The binder, an antibody Fv, covers a mostly helical surface of a helix-turn-helix domain-containing protein from Actinomycetes. Isoleucines and leucines form a nonpolar patch there, bordered by acidic side chains, a glutamine, a tyrosine, an arginine and the target's N-terminus.

Target: MPKRFIQLADVAEILDISAAQAYALVRSGELPAIKVGGRGQWRVETSELEDYIQRMYTETRDFVAKHPFGQTDAEG

Starting design, the first running best: VH: QVQLVQSGAEVKKPGASVKVSCKAFGYTFTRYAIHWVRQAPGQGLEWVGWIIIKIDLTNYAQKFQGRVTMTRDTSISTAYMELSRLRSDDTAVYYCARAGILRVQLDIWGQGTMVTVSS VL: DIQMTQSPSSVSASVGDRVTIACRASESVYFNLNWYQQRPGKAPQLLIYAADTLASGVPSRFSGSGSGTDFTLTINSLQPEDFATYYCQQASFLGSTFGGGTKLEIK

All structures and outcomes here come from computation, and none from measurement. Binder residues carry H: (heavy chain) or L: (light chain), target residues have no prefix, and numbering is sequential along each chain.

Q: How is the favourability of binding affected by H:Lys54→Asn, H:Arg103→Tyr and L:Asp52→Thr together?

A: It is predicted to drop sharply. In the starting design, H:Lys54 forms a salt bridge with Glu13, L:Asp52 forms one with Arg61, and H:Arg103 lies against Tyr57. The variant cannot be placed reliably on the target. Losing the charge pairs is a plausible cause, though no single substitution can be blamed.

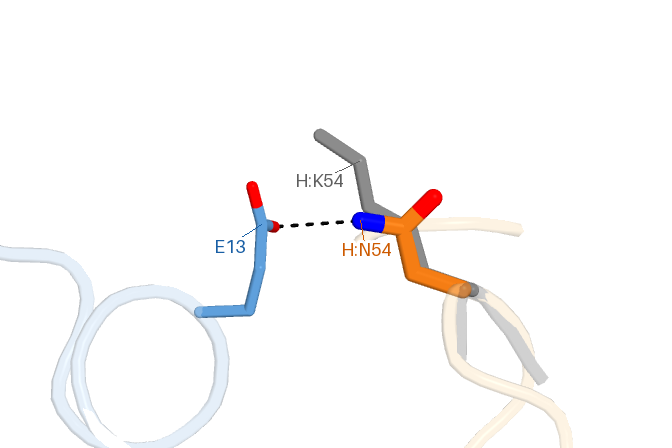
H:Lys54→Asn beside Glu13, with the old side chain gray, the new one orange and target residues blue. Throughout, dashed lines are the polar contacts of just the one model drawn; only those that persist from model to model count as bonds in the text.

Q: Do H:Leu102→Glu, L:Phe31→Gln and L:Ser92→Asp together tend to improve or spoil binding?

A: They are expected to spoil it badly. H:Leu102 normally meets Ile14 and Ile53, L:Phe31 rests on Arg61, and L:Ser92 grazes Glu50. No dependable complex emerges for the variant, perhaps because it brings one carboxylate to the nonpolar patch and another close to acidic Glu50.

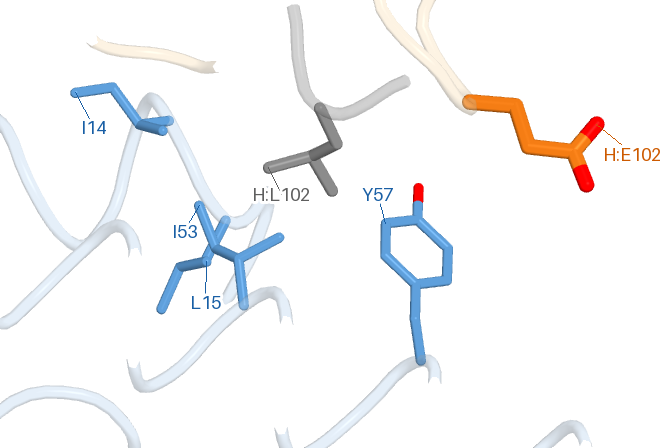
H:Leu102→Glu, overlaid on the earlier design's pose, near Ile14, Leu15, Ile53 and Tyr57.

Q: If the binder carried L:Phe93→Val, would its binding get stronger?

A: No, predicted binding weakens greatly. L:Phe93, in CDR-L3, nestles among Ile14, Thr46, Leu49 and Glu50, and its backbone hydrogen-bonds to Glu50. Valine is probably too short to fill the ring's space, and the variant finds no convincing fit.

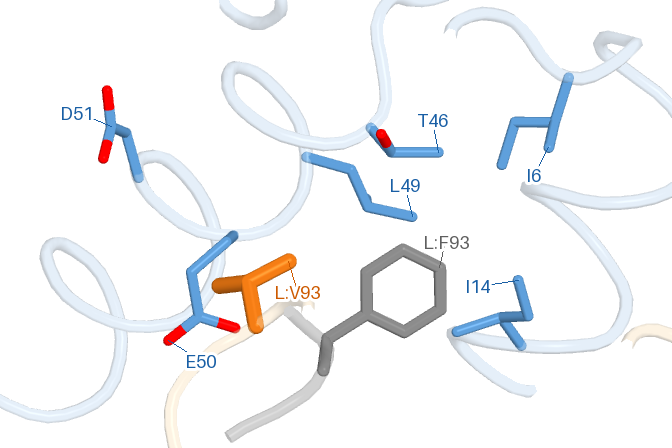
L:Phe93→Val, overlaid on the earlier design's pose, near Ile14, Thr46, Leu49 and Glu50.

Q: Imagine a variant that differs from the running best only by L:Ser92→Met. How would its affinity compare?

A: Its predicted affinity is higher, and it becomes the running best. Serine only brushes Glu50, whereas the long, flexible methionine lies against both Glu50 and Gln54, presumably along their methylene groups. Contacts also appear elsewhere: H:Asn59 with Pro2, H:Leu102 with Leu15, and L:Phe93 with Ile53.

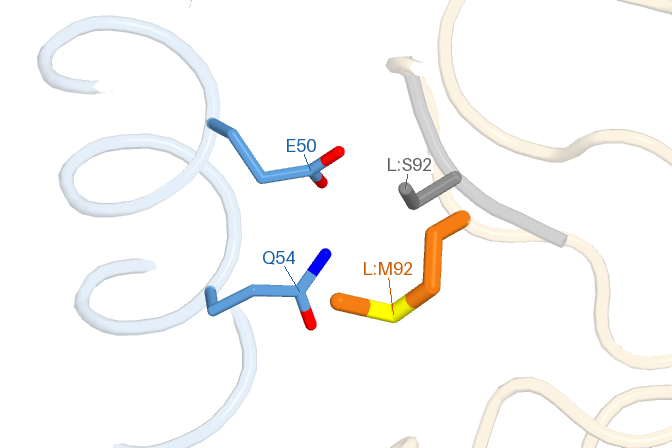
L:Ser92→Met beside Glu50 and Gln54.

Q: How would binding shift if the binder took on H:Arg103→Gly, L:Asn32→Arg and L:Phe93→Pro?

A: It is predicted to weaken severely, leaving no trustworthy bound structure. The substitutions remove the side chain resting on Tyr57, replace the amide bonded to Gln54, and take the ring away from Ile14, Leu49 and Ile53, respectively. Any of these could contribute.

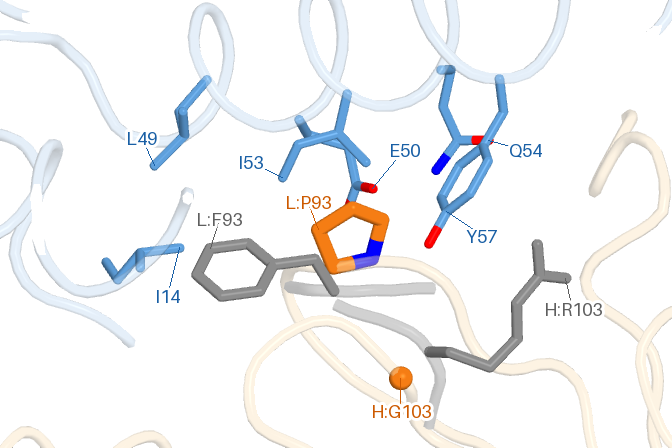
L:Phe93→Pro and H:Arg103→Gly, overlaid on the earlier design's pose, near Ile14, Leu49, Glu50, Ile53 and Tyr57.

Q: Is the H:Thr58→Ile variant a stronger or weaker binder than the running best?

A: Neither, as it is modelled about on par, and it is not kept. Threonine at this CDR-H2 position just reaches Pro2, and isoleucine just reaches Lys3. With so little contact, a more hydrophobic side chain seems to have nothing to gain.

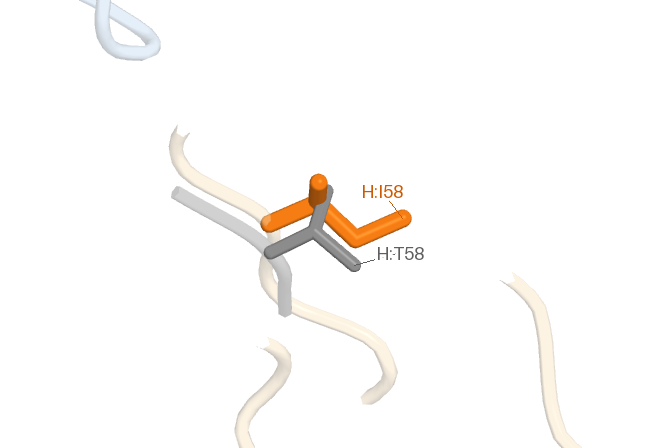
H:Thr58→Ile, with no target residue close enough to draw.

Q: What happens to the favourability of binding with L:Phe31→Leu, L:Met92→Phe and L:Leu94→Val?

A: In the prediction it falls steeply. In the running best, L:Phe31 contacts Arg61, L:Met92 spans Glu50 and Gln54, and L:Leu94 touches Thr46 and Glu50. All three stay hydrophobic, yet the variant's position on the target becomes uncertain, which suggests that size and shape matter somewhere in this group.

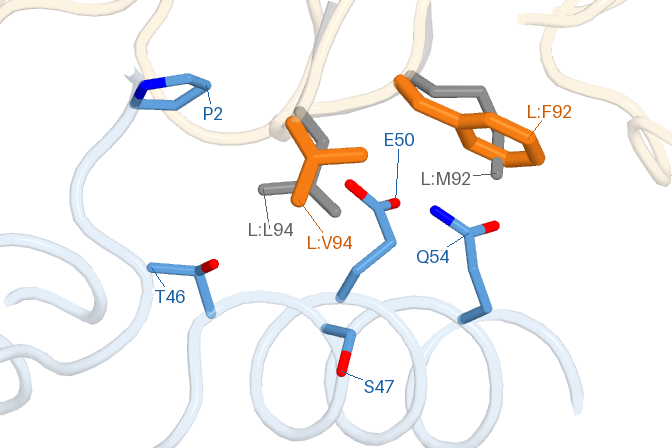
L:Leu94→Val and L:Met92→Phe near Thr46, Ser47, Glu50 and Gln54.

Q: Does H:Ile55→Tyr tend to improve or spoil binding?

A: It spoils computed binding by a wide margin. H:Ile55, in CDR-H2, sits against Asp10, Glu13 and Ile14 on one face of a helix. Tyrosine yields no reliable bound arrangement, possibly because its large ring cannot fit where the compact isoleucine does.

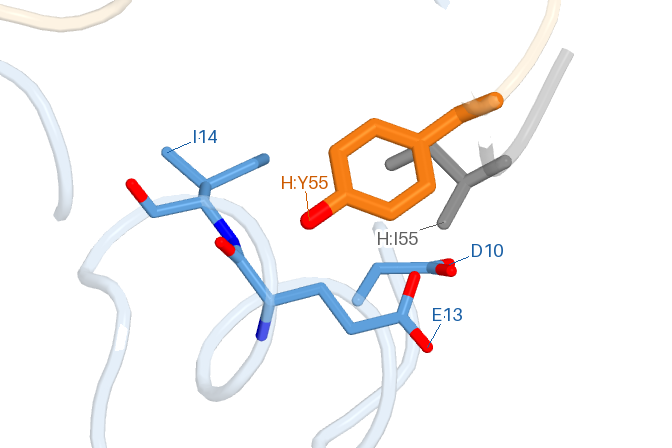
H:Ile55→Tyr beside Asp10, Glu13 and Ile14.

Q: If the binder carried L:Tyr30→Asn, would it bind more tightly?

A: No, predicted binding stays about the same, and tyrosine is retained. The ring at this CDR-L1 position leans on Gln54, while asparagine hydrogen-bonds to that same residue. One kind of contact apparently makes up for the other.

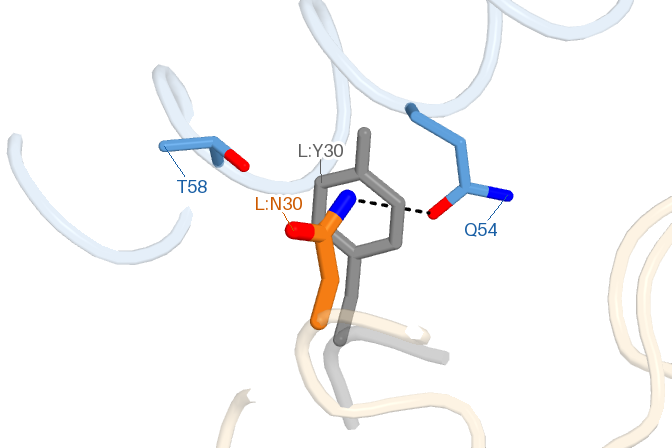
L:Tyr30→Asn near Gln54 and Thr58.

Q: Imagine the running best altered only by H:Ile55→Leu. How would its affinity compare?

A: Its computed affinity is lower. Leucine touches Asp10, Glu13 and Ile14 just as isoleucine does, so the contacts do not explain the loss. The two are isomers, and isoleucine's branch next to the backbone may suit this spot better.

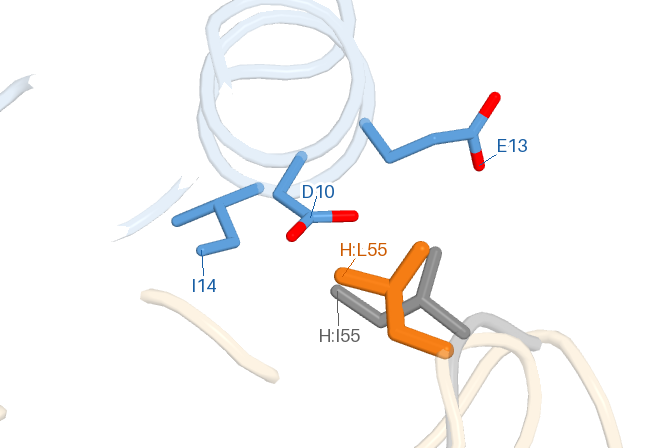
H:Ile55→Leu beside Asp10, Glu13 and Ile14.

Q: How would binding shift with L:Phe93→Pro alone?

A: It is expected to weaken drastically, and no credible complex results. Proline lacks the aromatic ring that reaches Ile14, Leu49 and Ile53. It also has no backbone NH, which may cost the hydrogen bond to Glu50. This substitution is therefore damaging even without its earlier companions.

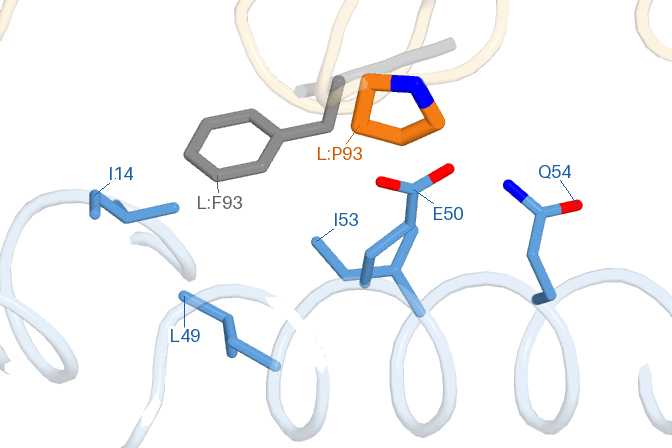
L:Phe93→Pro near Ile14, Leu49, Glu50 and Ile53.

Q: Is the H:Val104→Pro variant a stronger or weaker binder than the running best?

A: Stronger, by prediction, so it becomes the running best, with L:Met92 still in place. Neither valine nor proline steadily touches the target, and H:Leu102 loses its contact with Leu15, so the contacts offer no explanation. Proline restricts the backbone and might steady CDR-H3 in a useful shape.

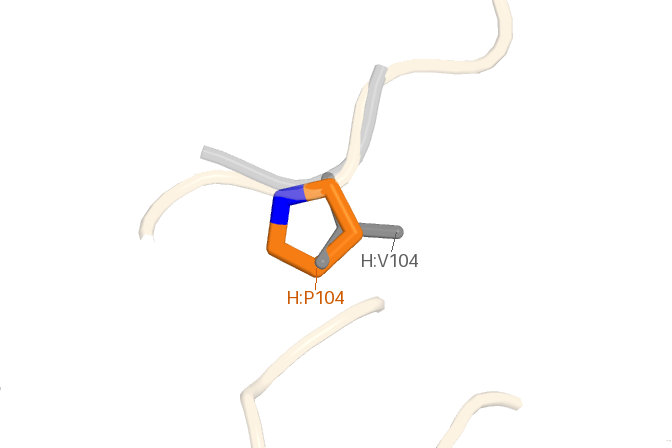
H:Val104→Pro, with no target residue close enough to draw.

Q: How is the favourability of binding affected by H:Ile55→Asn?

A: It is computed to go down. Asparagine keeps the contact with Glu13 but gives up Asp10 and Ile14. A polar amide is probably a poor stand-in for isoleucine's hydrocarbon surface against Ile14.

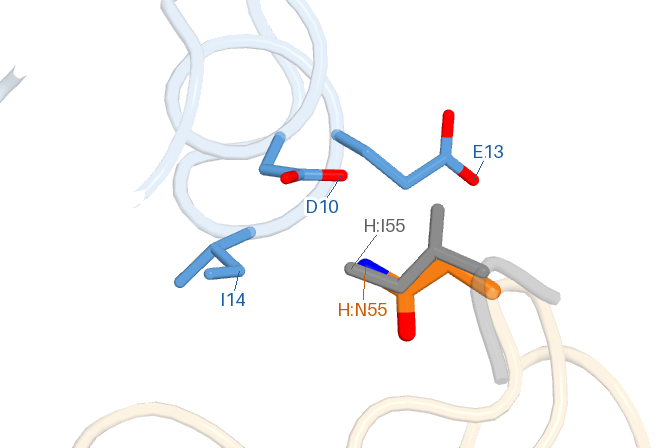
H:Ile55→Asn near Asp10, Glu13 and Ile14.

Q: Would H:Lys54→Phe tend to improve or spoil binding?

A: It tends to spoil predicted binding. Phenylalanine still lies against Glu13 but cannot form lysine's salt bridge. A new backbone hydrogen bond between H:Tyr60 and Met1 does not appear to compensate, which suggests that the positive charge matters here.

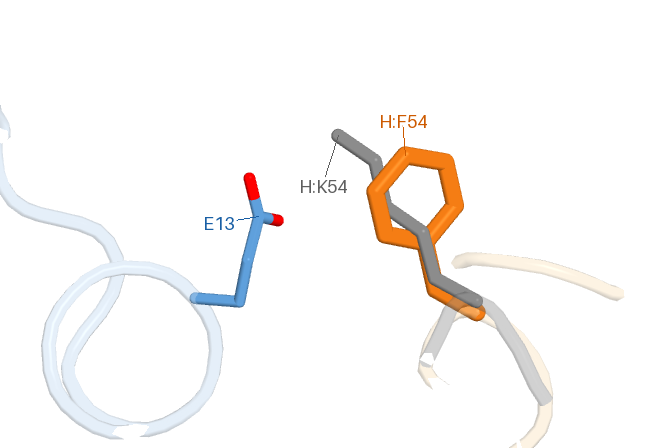
H:Lys54→Phe beside Glu13.

Q: If the binder carried L:Met92→His, would its binding get stronger?

A: No, it is modelled as far weaker. Histidine still meets Glu50 and Gln54, and L:Phe31 even gains a contact with Tyr57, so the contacts leave the drop unexplained. A rigid, polar ring may fit less comfortably than methionine's pliable chain.

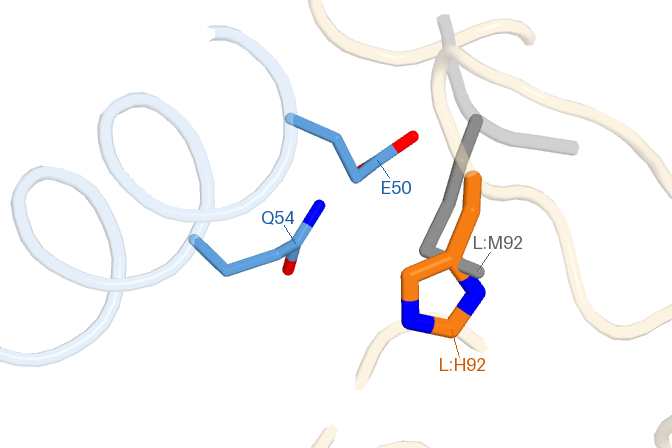
L:Met92→His beside Glu50 and Gln54.

Q: Suppose a variant differs from the running best only by H:Arg103→His. How would its affinity compare?

A: Its expected affinity is lower. Arginine rests against Tyr57, which the shorter histidine scarcely reaches. H:Leu102 regains Leu15, but that seems not to offset the poorer coverage of the tyrosine.

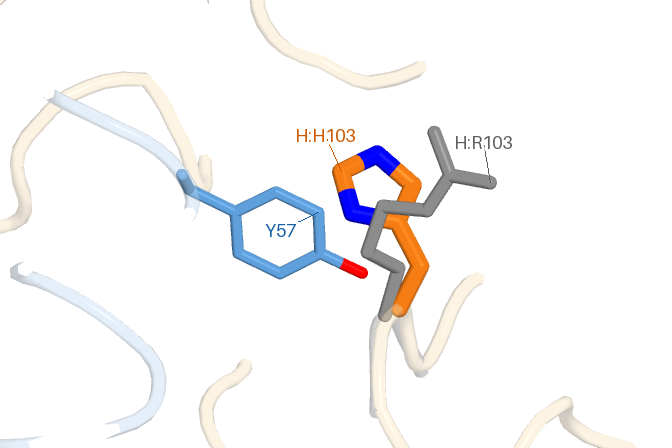
H:Arg103→His beside Tyr57.

Q: How would binding shift if the binder took on L:Asn32→Ser?

A: It is predicted to stay about level, and asparagine is retained. Serine preserves the hydrogen bond to Gln54, which may be this position's main job. Elsewhere, H:Tyr60 gains a backbone hydrogen bond with Met1, while H:Leu57 parts from Ile6 and L:Phe93 from Thr46.

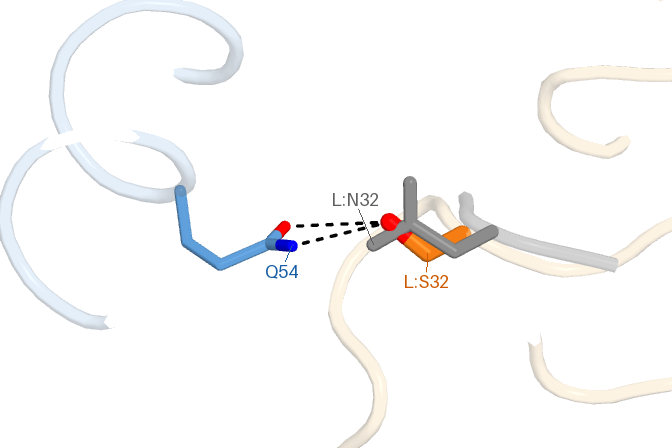
L:Asn32→Ser beside Gln54.

Q: Is the variant with H:Leu57→Met, H:Leu102→Lys and L:Phe31→Trp a stronger or weaker binder than the running best?

A: Stronger, as modelled, and all three substitutions are kept. H:Met57 trades leucine's firm contact with Ile6 for light touches on Ile6, Ile14 and Thr46. Where H:Leu102 meets Ile14, Ile53 and Tyr57, lysine meets Leu15 and Ile53, presumably through its hydrocarbon stem. L:Trp31 offers Arg61 a broader ring than phenylalanine, and L:Phe93 adds packing against Glu50. The gain cannot be assigned to any one substitution.

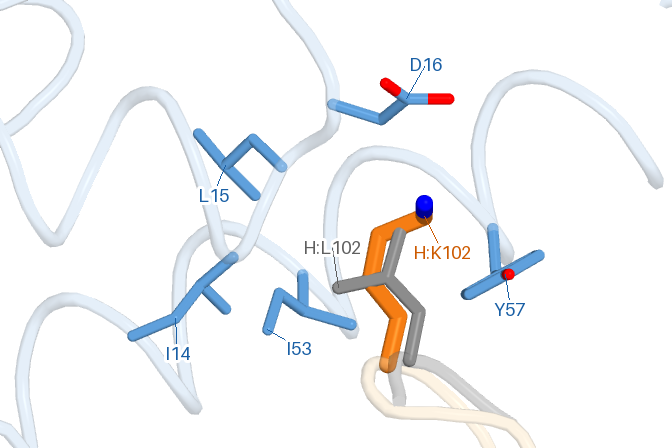
H:Leu102→Lys near Ile14, Leu15, Asp16, Ile53 and Tyr57.

The best design overall combines L:Ser92→Met, H:Val104→Pro, H:Leu57→Met, H:Leu102→Lys and L:Phe31→Trp. It is predicted to bind far better than the starting design, although confidence in its modelled interface is moderate.

Final design: VH: QVQLVQSGAEVKKPGASVKVSCKAFGYTFTRYAIHWVRQAPGQGLEWVGWIIIKIDMTNYAQKFQGRVTMTRDTSISTAYMELSRLRSDDTAVYYCARAGIKRPQLDIWGQGTMVTVSS VL: DIQMTQSPSSVSASVGDRVTIACRASESVYWNLNWYQQRPGKAPQLLIYAADTLASGVPSRFSGSGSGTDFTLTINSLQPEDFATYYCQQAMFLGSTFGGGTKLEIK

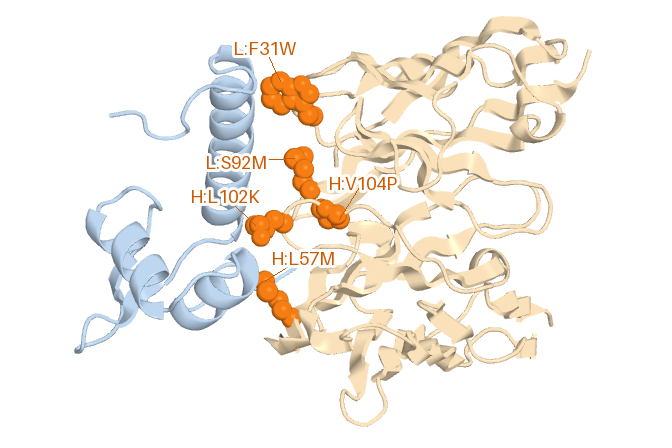
The final complex, with the target pale blue, the binder pale orange and side chains that differ from the start as orange spheres.

Against this target, the predictions favor closely fitted nonpolar side chains around Ile14, Leu49 and Ile53, especially the aromatic ring of L:Phe93 and the compact branch of H:Ile55. At the edges, they favor flexible L:Met92 across Glu50 and Gln54, positive H:Lys54 at Glu13, and long H:Arg103 against Tyr57. H:Pro104 helps without steady contact. H:Met57, H:Lys102 and L:Trp31 are supported only as a set, and the L:Asp52 salt bridge to Arg61 persists but is never tested alone.

There is some freedom at H:Thr58, and at L:Tyr30 and L:Asn32, where small polar replacements keep in touch with Gln54. The predictions argue against removing the ring of L:Phe93, reshaping H:Ile55 even to leucine, putting a ring in place of L:Met92, shortening H:Arg103 or neutralizing H:Lys54. More tentatively, they discourage new acidic side chains facing the nonpolar patch or Glu50.